How does a binder grip a surface where greasy side chains sit among charges and exposed backbone? Covering the first can be favorable, but burying the others is costly unless they find polar partners. That is the problem facing this nanobody against integration host factor from Eggerthellaceae. Nothing here was assayed: every structure and binding effect is a model's prediction.

Target: MSARKARAALKVRIKIGEVFVADAMAHPDAQDMRVKQFIMAFPGFGCARAEAVMRAAKIAETRRVRSLGTRQRSRLVEILAQG

Starting nanobody: QVQLQESGGGLVQAGGSLRLSCAASGSVFSLNVMGWYRQAPGKQRELVAVIRKDLILYADSVKGRFTISRDNAKNTVYLQMDSLRPEDTAVYYCNAHRRNYGGERYWGQGTQVTVSS

Predicted starting complex, target first:
């Protein structure tokens, strides 16, 4: 499966909610995604909201999921998983 | 606590059909993702189908042959399995959980589906 097809499949799982946020963030097919693109895969997170989340968490616009630090990962899990 | 009870499994010849049911009971509050997974001997459990509201996802191997549906009033999810093949032989598990994060995934005890050639 191509990288593009594999990433698209993961995004569908995220949209439907079959995968938990932490598991999605750890998924191999998420690692090369831009963080903004990753955030926007979750329901309710459009471009403006994703940008606000990234600013609040001090995540650079060009950052990829594989490059997130532990605190940034925990912060995103909390925000995206709204309990 | 949440209990999931599967039913409808059995022995069927290739090309045949079965309908699985899974009823959720107990503290069913916020269980908005339900689905079916299966595990054949010596293999890892794999996703078969999952449903949330009007969104449905199928494994490629069952697309076009299986249909998932849900009755929210009864907290019950169904899997209609048509055009069954020997490779569909597995224990089928119902799964339920909240969308995205938090809480537990709840699993049924499983129902055996055996497809003979």
């Amino acid at each position: 499966m191509s990288a593009r097809k594999a990433r698209a499949a993961l995004k569908v799982r995220i949209k439907i909610g079959e995968v938990f946020v932490a598991d999605a963030m750890a998924h191999p097919d998420a690692q090369d995604m831009r963080v903004k693109q990753f955030i926007m895969a979750f329901p309710g997170f459009g471009c403006a909201r994703a940008e606000a989340v990234m600013r609040a968490a001090k995540i650079a616009e060009t950052r990829r999921v594989r490059s997130l630090g532990t605190r940034q990962r925990s912060r995103l899990v909390e925000i995206l998983a709204q309990g | 606590q949440v209990q999931l009870q599967e039913s409808g499994g059995g022995l069927v010849q290739a090309g045949g059909s079965l309908r699985l049911s899974c009823a959720a009971s107990g503290s069913v509050f916020s269980l908005n993702v339900m689905g079916w997974y299966r595990q054949a001997p010596g293999k890892q459990r794999e996703l078969v189908a999952v449903i949330r509201k009007d969104l449905i996802l199928y494994a490629d191997s069952v697309k076009g042959r299986f249909t998932i549906s849900r009755d929210n009033a009864k907290n019950t999810v169904y899997l209609q399995m048509d055009s069954l093949r020997p490779e569909d032989t597995a224990v089928y598990y119902c799964n339920a959980h909240r969308r995205n994060y938090g809480g537990e995934r709840y699993w049924g005890q499983g129902t055996q589906v055996t497809v003979s050639s």

Numbering is sequential along each chain, not by an antibody scheme. Mutations are always in the binder, and each mutant is compared with the parent, the best design so far.

## Positions 55, 102 and 105

Would L55→N + G102→V + R105→N be a step backward? Yes, predicted binding worsens sharply. In the parent, L55 rests on target I16, G102 grazes target F20, and R105 lies against F20 while hydrogen-bonding to the target's E18 backbone. The mutant has no reliable pose, and no single mutation can be blamed.

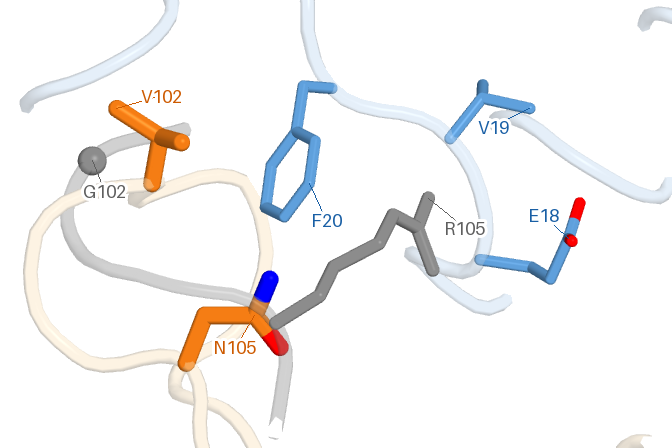
R105→N and G102→V near target E18, V19 and F20, with old side chains gray, new ones orange and target residues blue. The close-ups each come from a single predicted structure, whose polar contacts are dashed; the text goes by what most predictions agree on, which may be fewer bonds.

## Position 102

Is G102→I expected to enhance or reduce affinity? Neither. This CDR3 position trades a glancing touch on target F20 for packing against A81, too little to displace the parent.

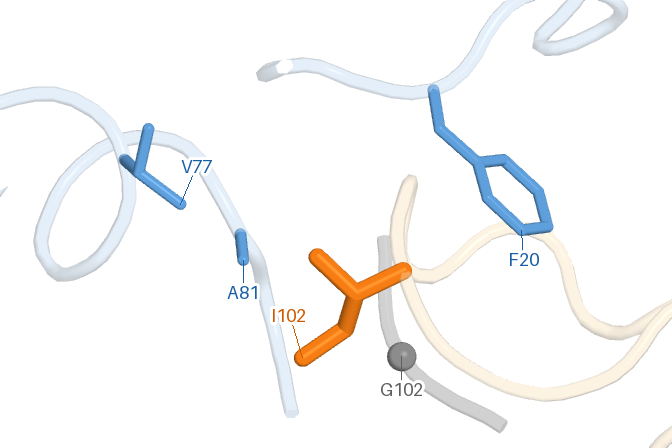
G102→I with target F20, V77 and A81.

## Position 97

By best estimate, does H97→F strengthen, weaken or preserve binding? It weakens it greatly. H97 in CDR3 sits against target F20, but phenylalanine yields no dependable pose. The larger, nonpolar ring may not fit beside the target's loop.

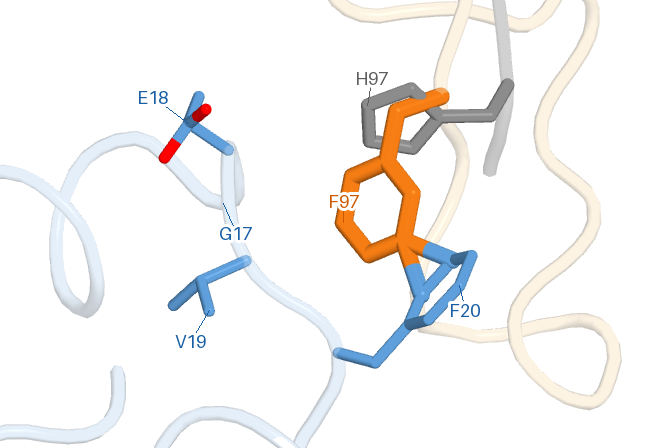
H97→F with target G17 through F20.

## Positions 33, 50 and 100

Would V33→S + V50→R + N100→Y set the binder back? Yes, modelled binding worsens, and the pose becomes uncertain. In the parent, V50 covers target I16 and E18, V33 brushes the same stretch, and N100 has no stable partner. A long, charged arginine may crowd that patch, though it is not tested alone.

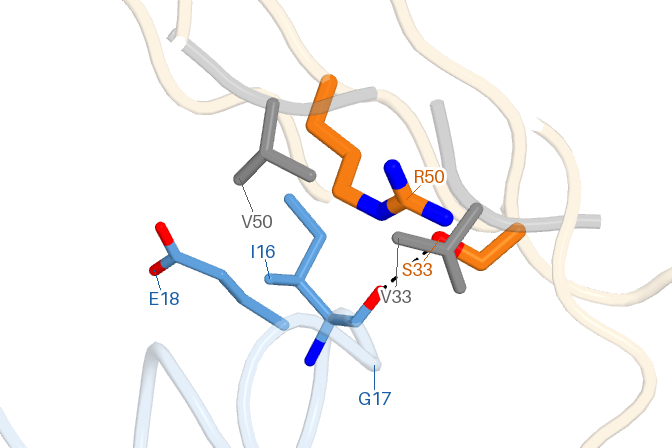
V50→R and V33→S with target I16, G17 and E18.

## Position 57

Should L57→Y raise or lower predicted affinity? Raise it, substantially. Leucine in CDR2 meets only target R13, while tyrosine spans A9, V12 and R13, and framework L47 now reaches R13 too. The broad ring plausibly covers more of this helix. This mutant becomes the parent.

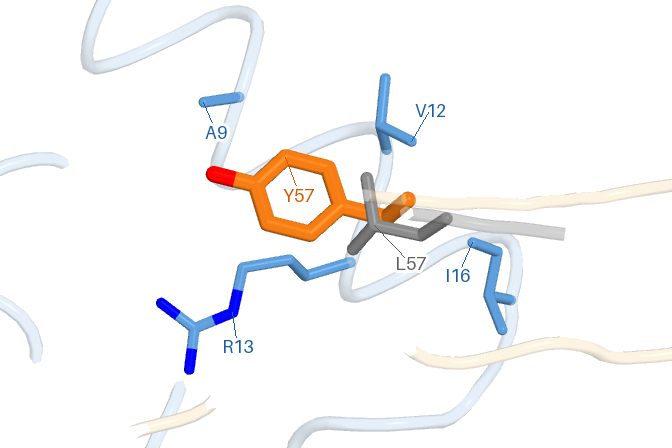
L57→Y with target A9, V12, R13 and I16.

## Position 100

Is N100→T estimated to strengthen, weaken or preserve binding? To weaken it. Asparagine skims target A81, threonine skims L80 through G83, and binder H97 gains a hydrogen bond to the target's G17 backbone. These contacts do not explain the loss.

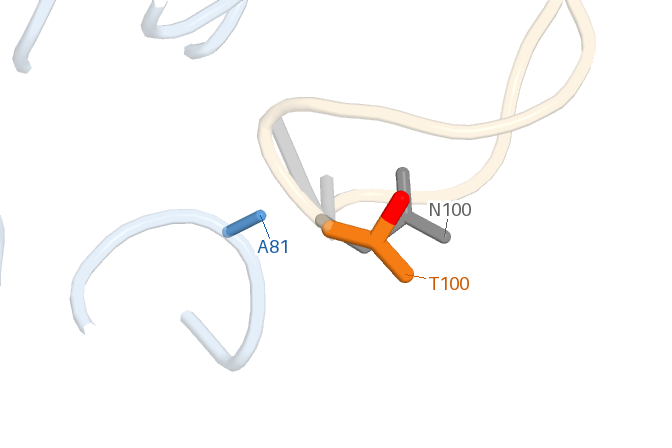
N100→T beside target A81.

## Position 97

Would H97→N be a step backward? Yes, computed binding falls. Asparagine keeps target F20 but gives up histidine's contact with E18, and binder R52 loses its hydrogen bond to the target's K15 backbone. Nothing evidently compensates.

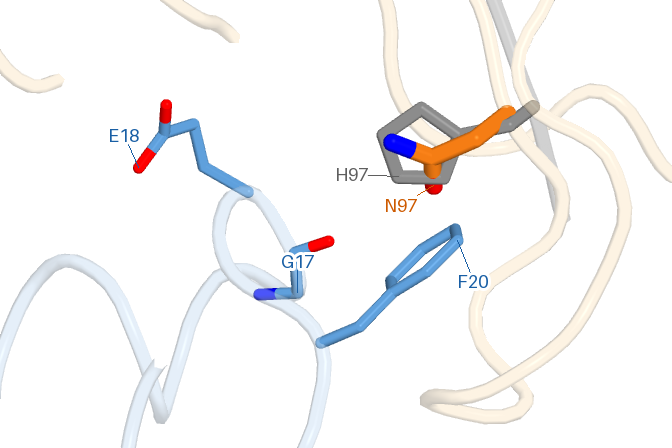
H97→N with target G17, E18 and F20.

## Positions 99, 100 and 102

Is R99→G + N100→T + G102→I expected to enhance or reduce affinity? To enhance it. Position 99 lets go of target P43 and R52 loses its bond to target K15, but T100 packs against target Q82 with a backbone-to-backbone hydrogen bond, and I102 meets target A81. Glycine may let CDR3 settle differently, though its role is not isolated. All three mutations carry forward.

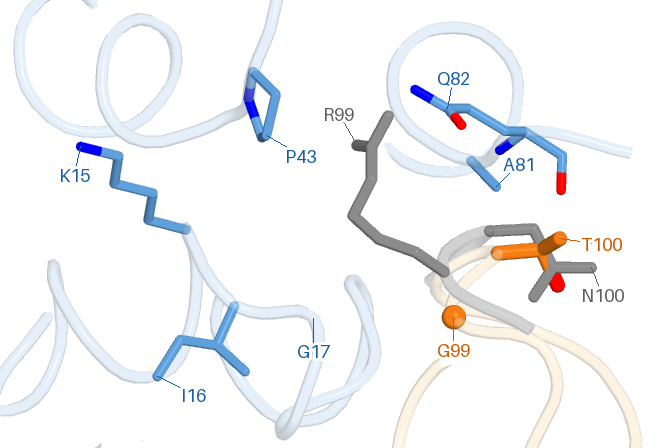
R99→G and N100→T with target K15, I16, G17, P43, A81 and Q82.

## Position 55

What is the best estimate for L55→A: stronger, weaker or preserved binding? Preserved. Alanine in CDR2 still touches target I16, although Y57 slips off target A9. Leucine's bulk seems dispensable, but the parent stays.

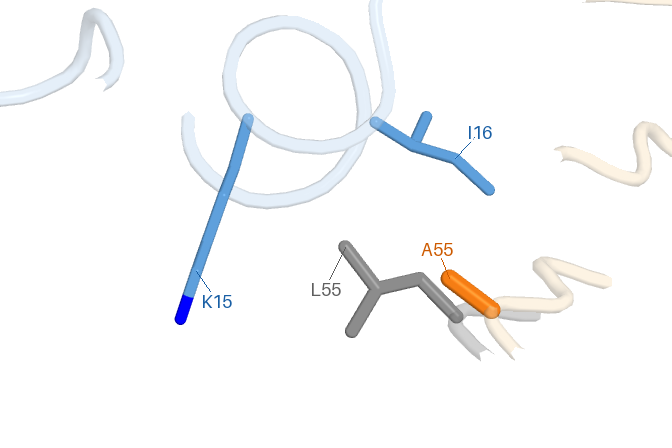
L55→A with target K15 and I16.

## Position 97

Would H97→N be a step backward on this parent? No, a predicted step forward. Asparagine again keeps target F20 and loses E18, but now hydrogen-bonds to the G17 backbone. Binder V33 closes onto target I16 and G17, and Y101 bonds to the target's K15 backbone. The altered CDR3 probably positions the amide differently, so the same mutation fares differently. N97 is kept.

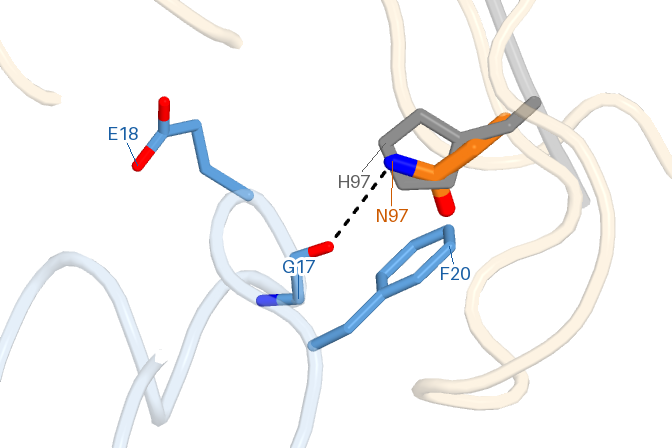
H97→N with target G17, E18 and F20.

## Positions 97, 100 and 103

Is N97→I + T100→Q + G103→N expected to help or hurt affinity? To hurt it badly. I97 and N103 both pack against target F20, but isoleucine's side chain cannot bond to G17, and Q100 loses a faint touch on A81. Binder R52 and Y101 lose bonds to the target's I16 and I14 backbone, and V33 leaves I16. Extra packing apparently cannot replace that network.

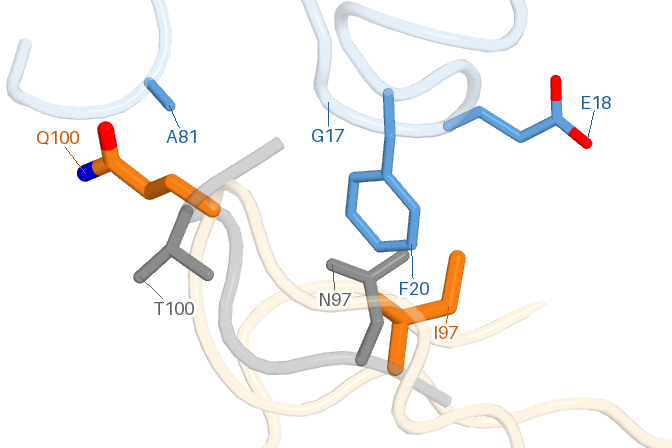
N97→I and T100→Q with target G17, E18, F20 and A81.

## Position 97

Does N97→S strengthen, weaken or preserve binding? It weakens it, by this estimate. Serine only grazes target G17 and F20, losing the hydrogen bond, and Y101 loses its bond to target K15. Serine is polar but probably too short.

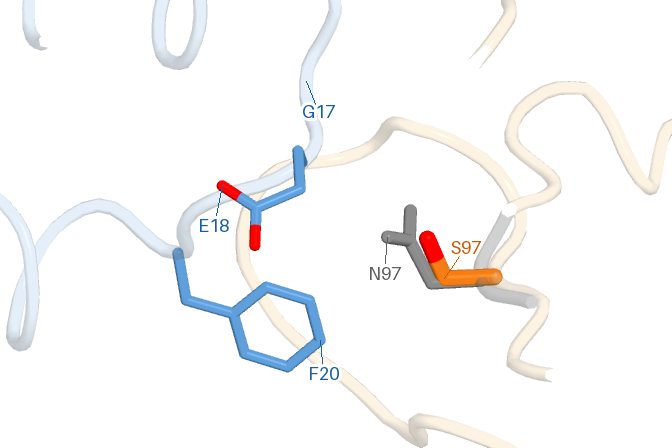
N97→S with target G17, E18 and F20.

## Position 52

Would R52→P cost the binder ground? Yes, predicted binding drops steeply. Arginine in CDR2 lies along target I16 and bonds to its backbone, whereas proline holds no lasting contact. Binder V33, L55 and Y57 lose target I16, K15 and A9 respectively. Proline donates no hydrogen bond and may also distort the loop.

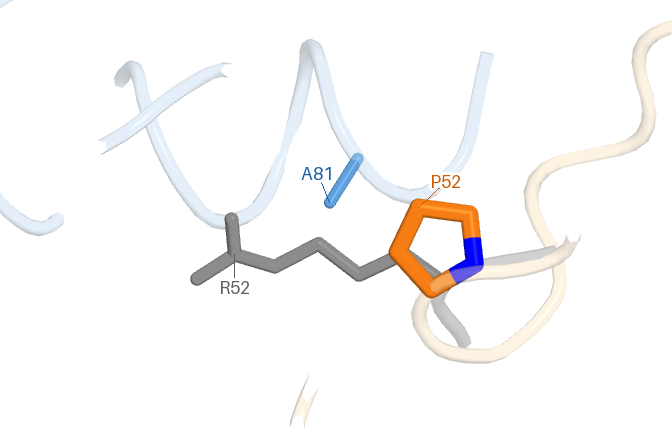
R52→P, with the old binder laid onto the new pose and target A81 drawn.

## Positions 33, 101 and 104

Is V33→A + Y101→L + E104→T expected to enhance or reduce affinity? To reduce it greatly. L101 retains target V21, F42 and P43 and adds F45 and L80, but loses tyrosine's packing on I14 and G17 and its bonds to the I14 and K15 backbone. A33 loosens on target I16 and G17, position 104 still just brushes F20, and R52 regains its K15 bond. The missing tyrosine hydroxyl is a likely but unproven cause.

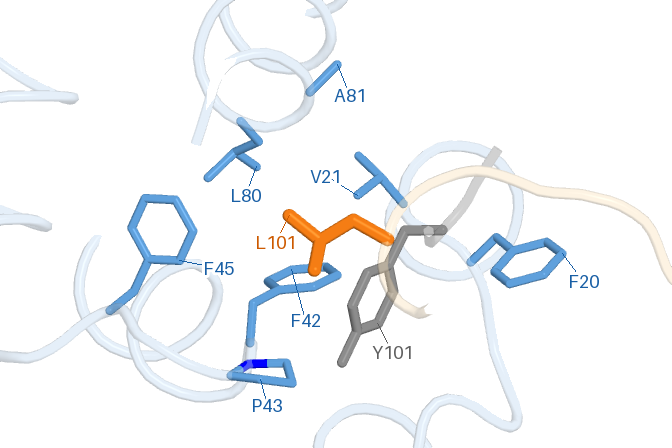
Y101→L with target F20, V21, F42, P43, F45, L80 and A81.

## Positions 33, 52 and 55

By best estimate, does V33→I + R52→K + L55→N strengthen, weaken or preserve binding? It weakens it. I33 keeps target G17 but not I16, K52 touches I16 without arginine's hydrogen bond, and N55 keeps I16 but not K15. Binder N97 also loses its bond to target G17. The grip on this stretch seems to loosen as a whole.

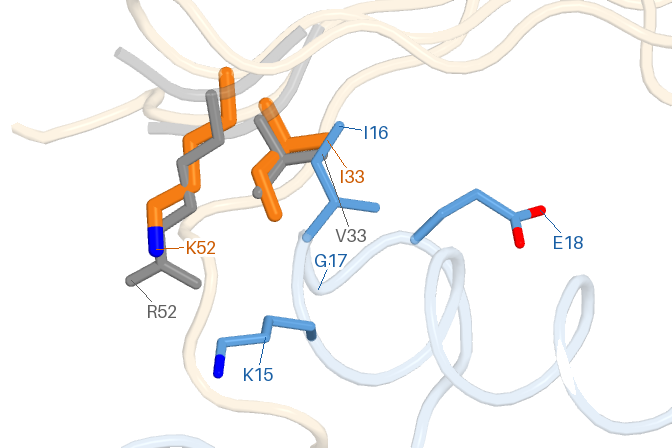
V33→I and R52→K with target K15 through E18.

## Position 55

Would L55→I be a step backward? No, the model has it standing still. Both isomers lie against target K15 and I16, so branching seems unimportant here. The parent is unchanged.

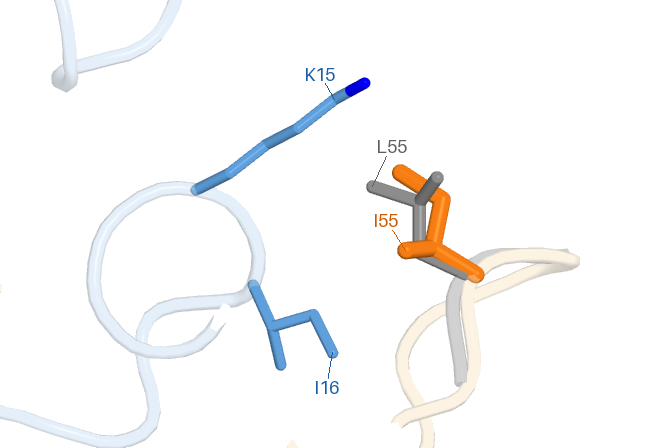
L55→I with target K15 and I16.

## Positions 29, 57 and 100

Is F29→S + Y57→L + T100→N expected to enhance or reduce affinity? Neither, so the parent stands. Position 29 in CDR1 stays clear of the target. L57 keeps target V12 and R13 but loses A9, while V33 leaves target I16 and L47 leaves R13. N100 goes beyond threonine's light touch on target A81, packing against Q82 and G83 with a backbone bond to Q82, which may offset those losses.

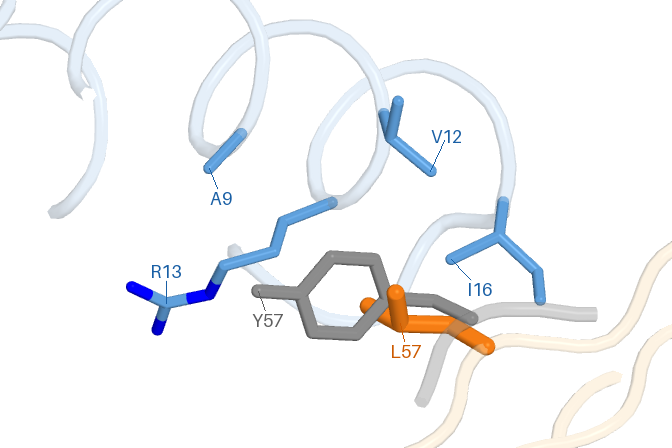
Y57→L with target A9, V12, R13 and I16.

## What the target wants

The best design carries L57→Y + H97→N + R99→G + N100→T + G102→I. It is predicted to bind far better than the start, with a confidently modelled interface.

Final nanobody: QVQLQESGGGLVQAGGSLRLSCAASGSVFSLNVMGWYRQAPGKQRELVAVIRKDLIYYADSVKGRFTISRDNAKNTVYLQMDSLRPEDTAVYYCNANRGTYIGERYWGQGTQVTVSS

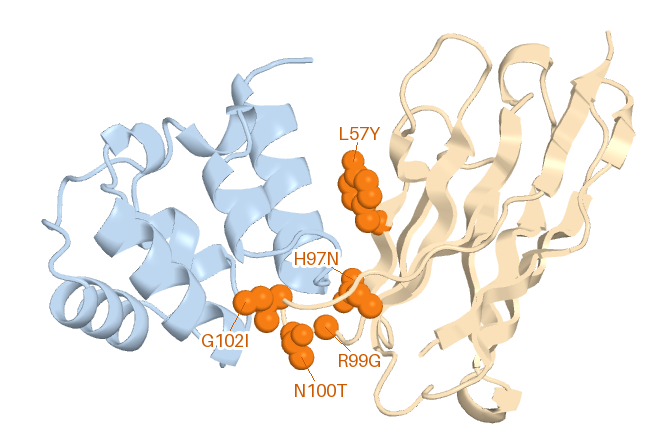
The final complex, with the target pale blue, the binder pale orange and side chains that differ from the start as orange spheres.

The predictions favor hydrogen bonds to the target's backbone from I14 to E18, surrounded by close packing. Binder R52 bonds to I16, N97 to G17, and R105 to E18, with which it also forms a salt bridge. Y101 bonds to I14 and K15 while its ring meets V21, F42 and P43.

Around these, binder V33 and V50 cover target I16, and I102 meets target A81. Y57 suits the target's A9, V12 and R13, although leucine there can break even alongside other changes. In the framework, L47 rests on target R13 and E18, Y37 bonds to E18, and D60 pairs with target K5. Position 55 accepts alanine, leucine or isoleucine.

The predictions disfavor proline at 52, phenylalanine or serine at 97, and combinations that strip away backbone hydrogen bonds, even when they add hydrophobic contact. Positions 97 and 100 are best judged together with the rest of CDR3.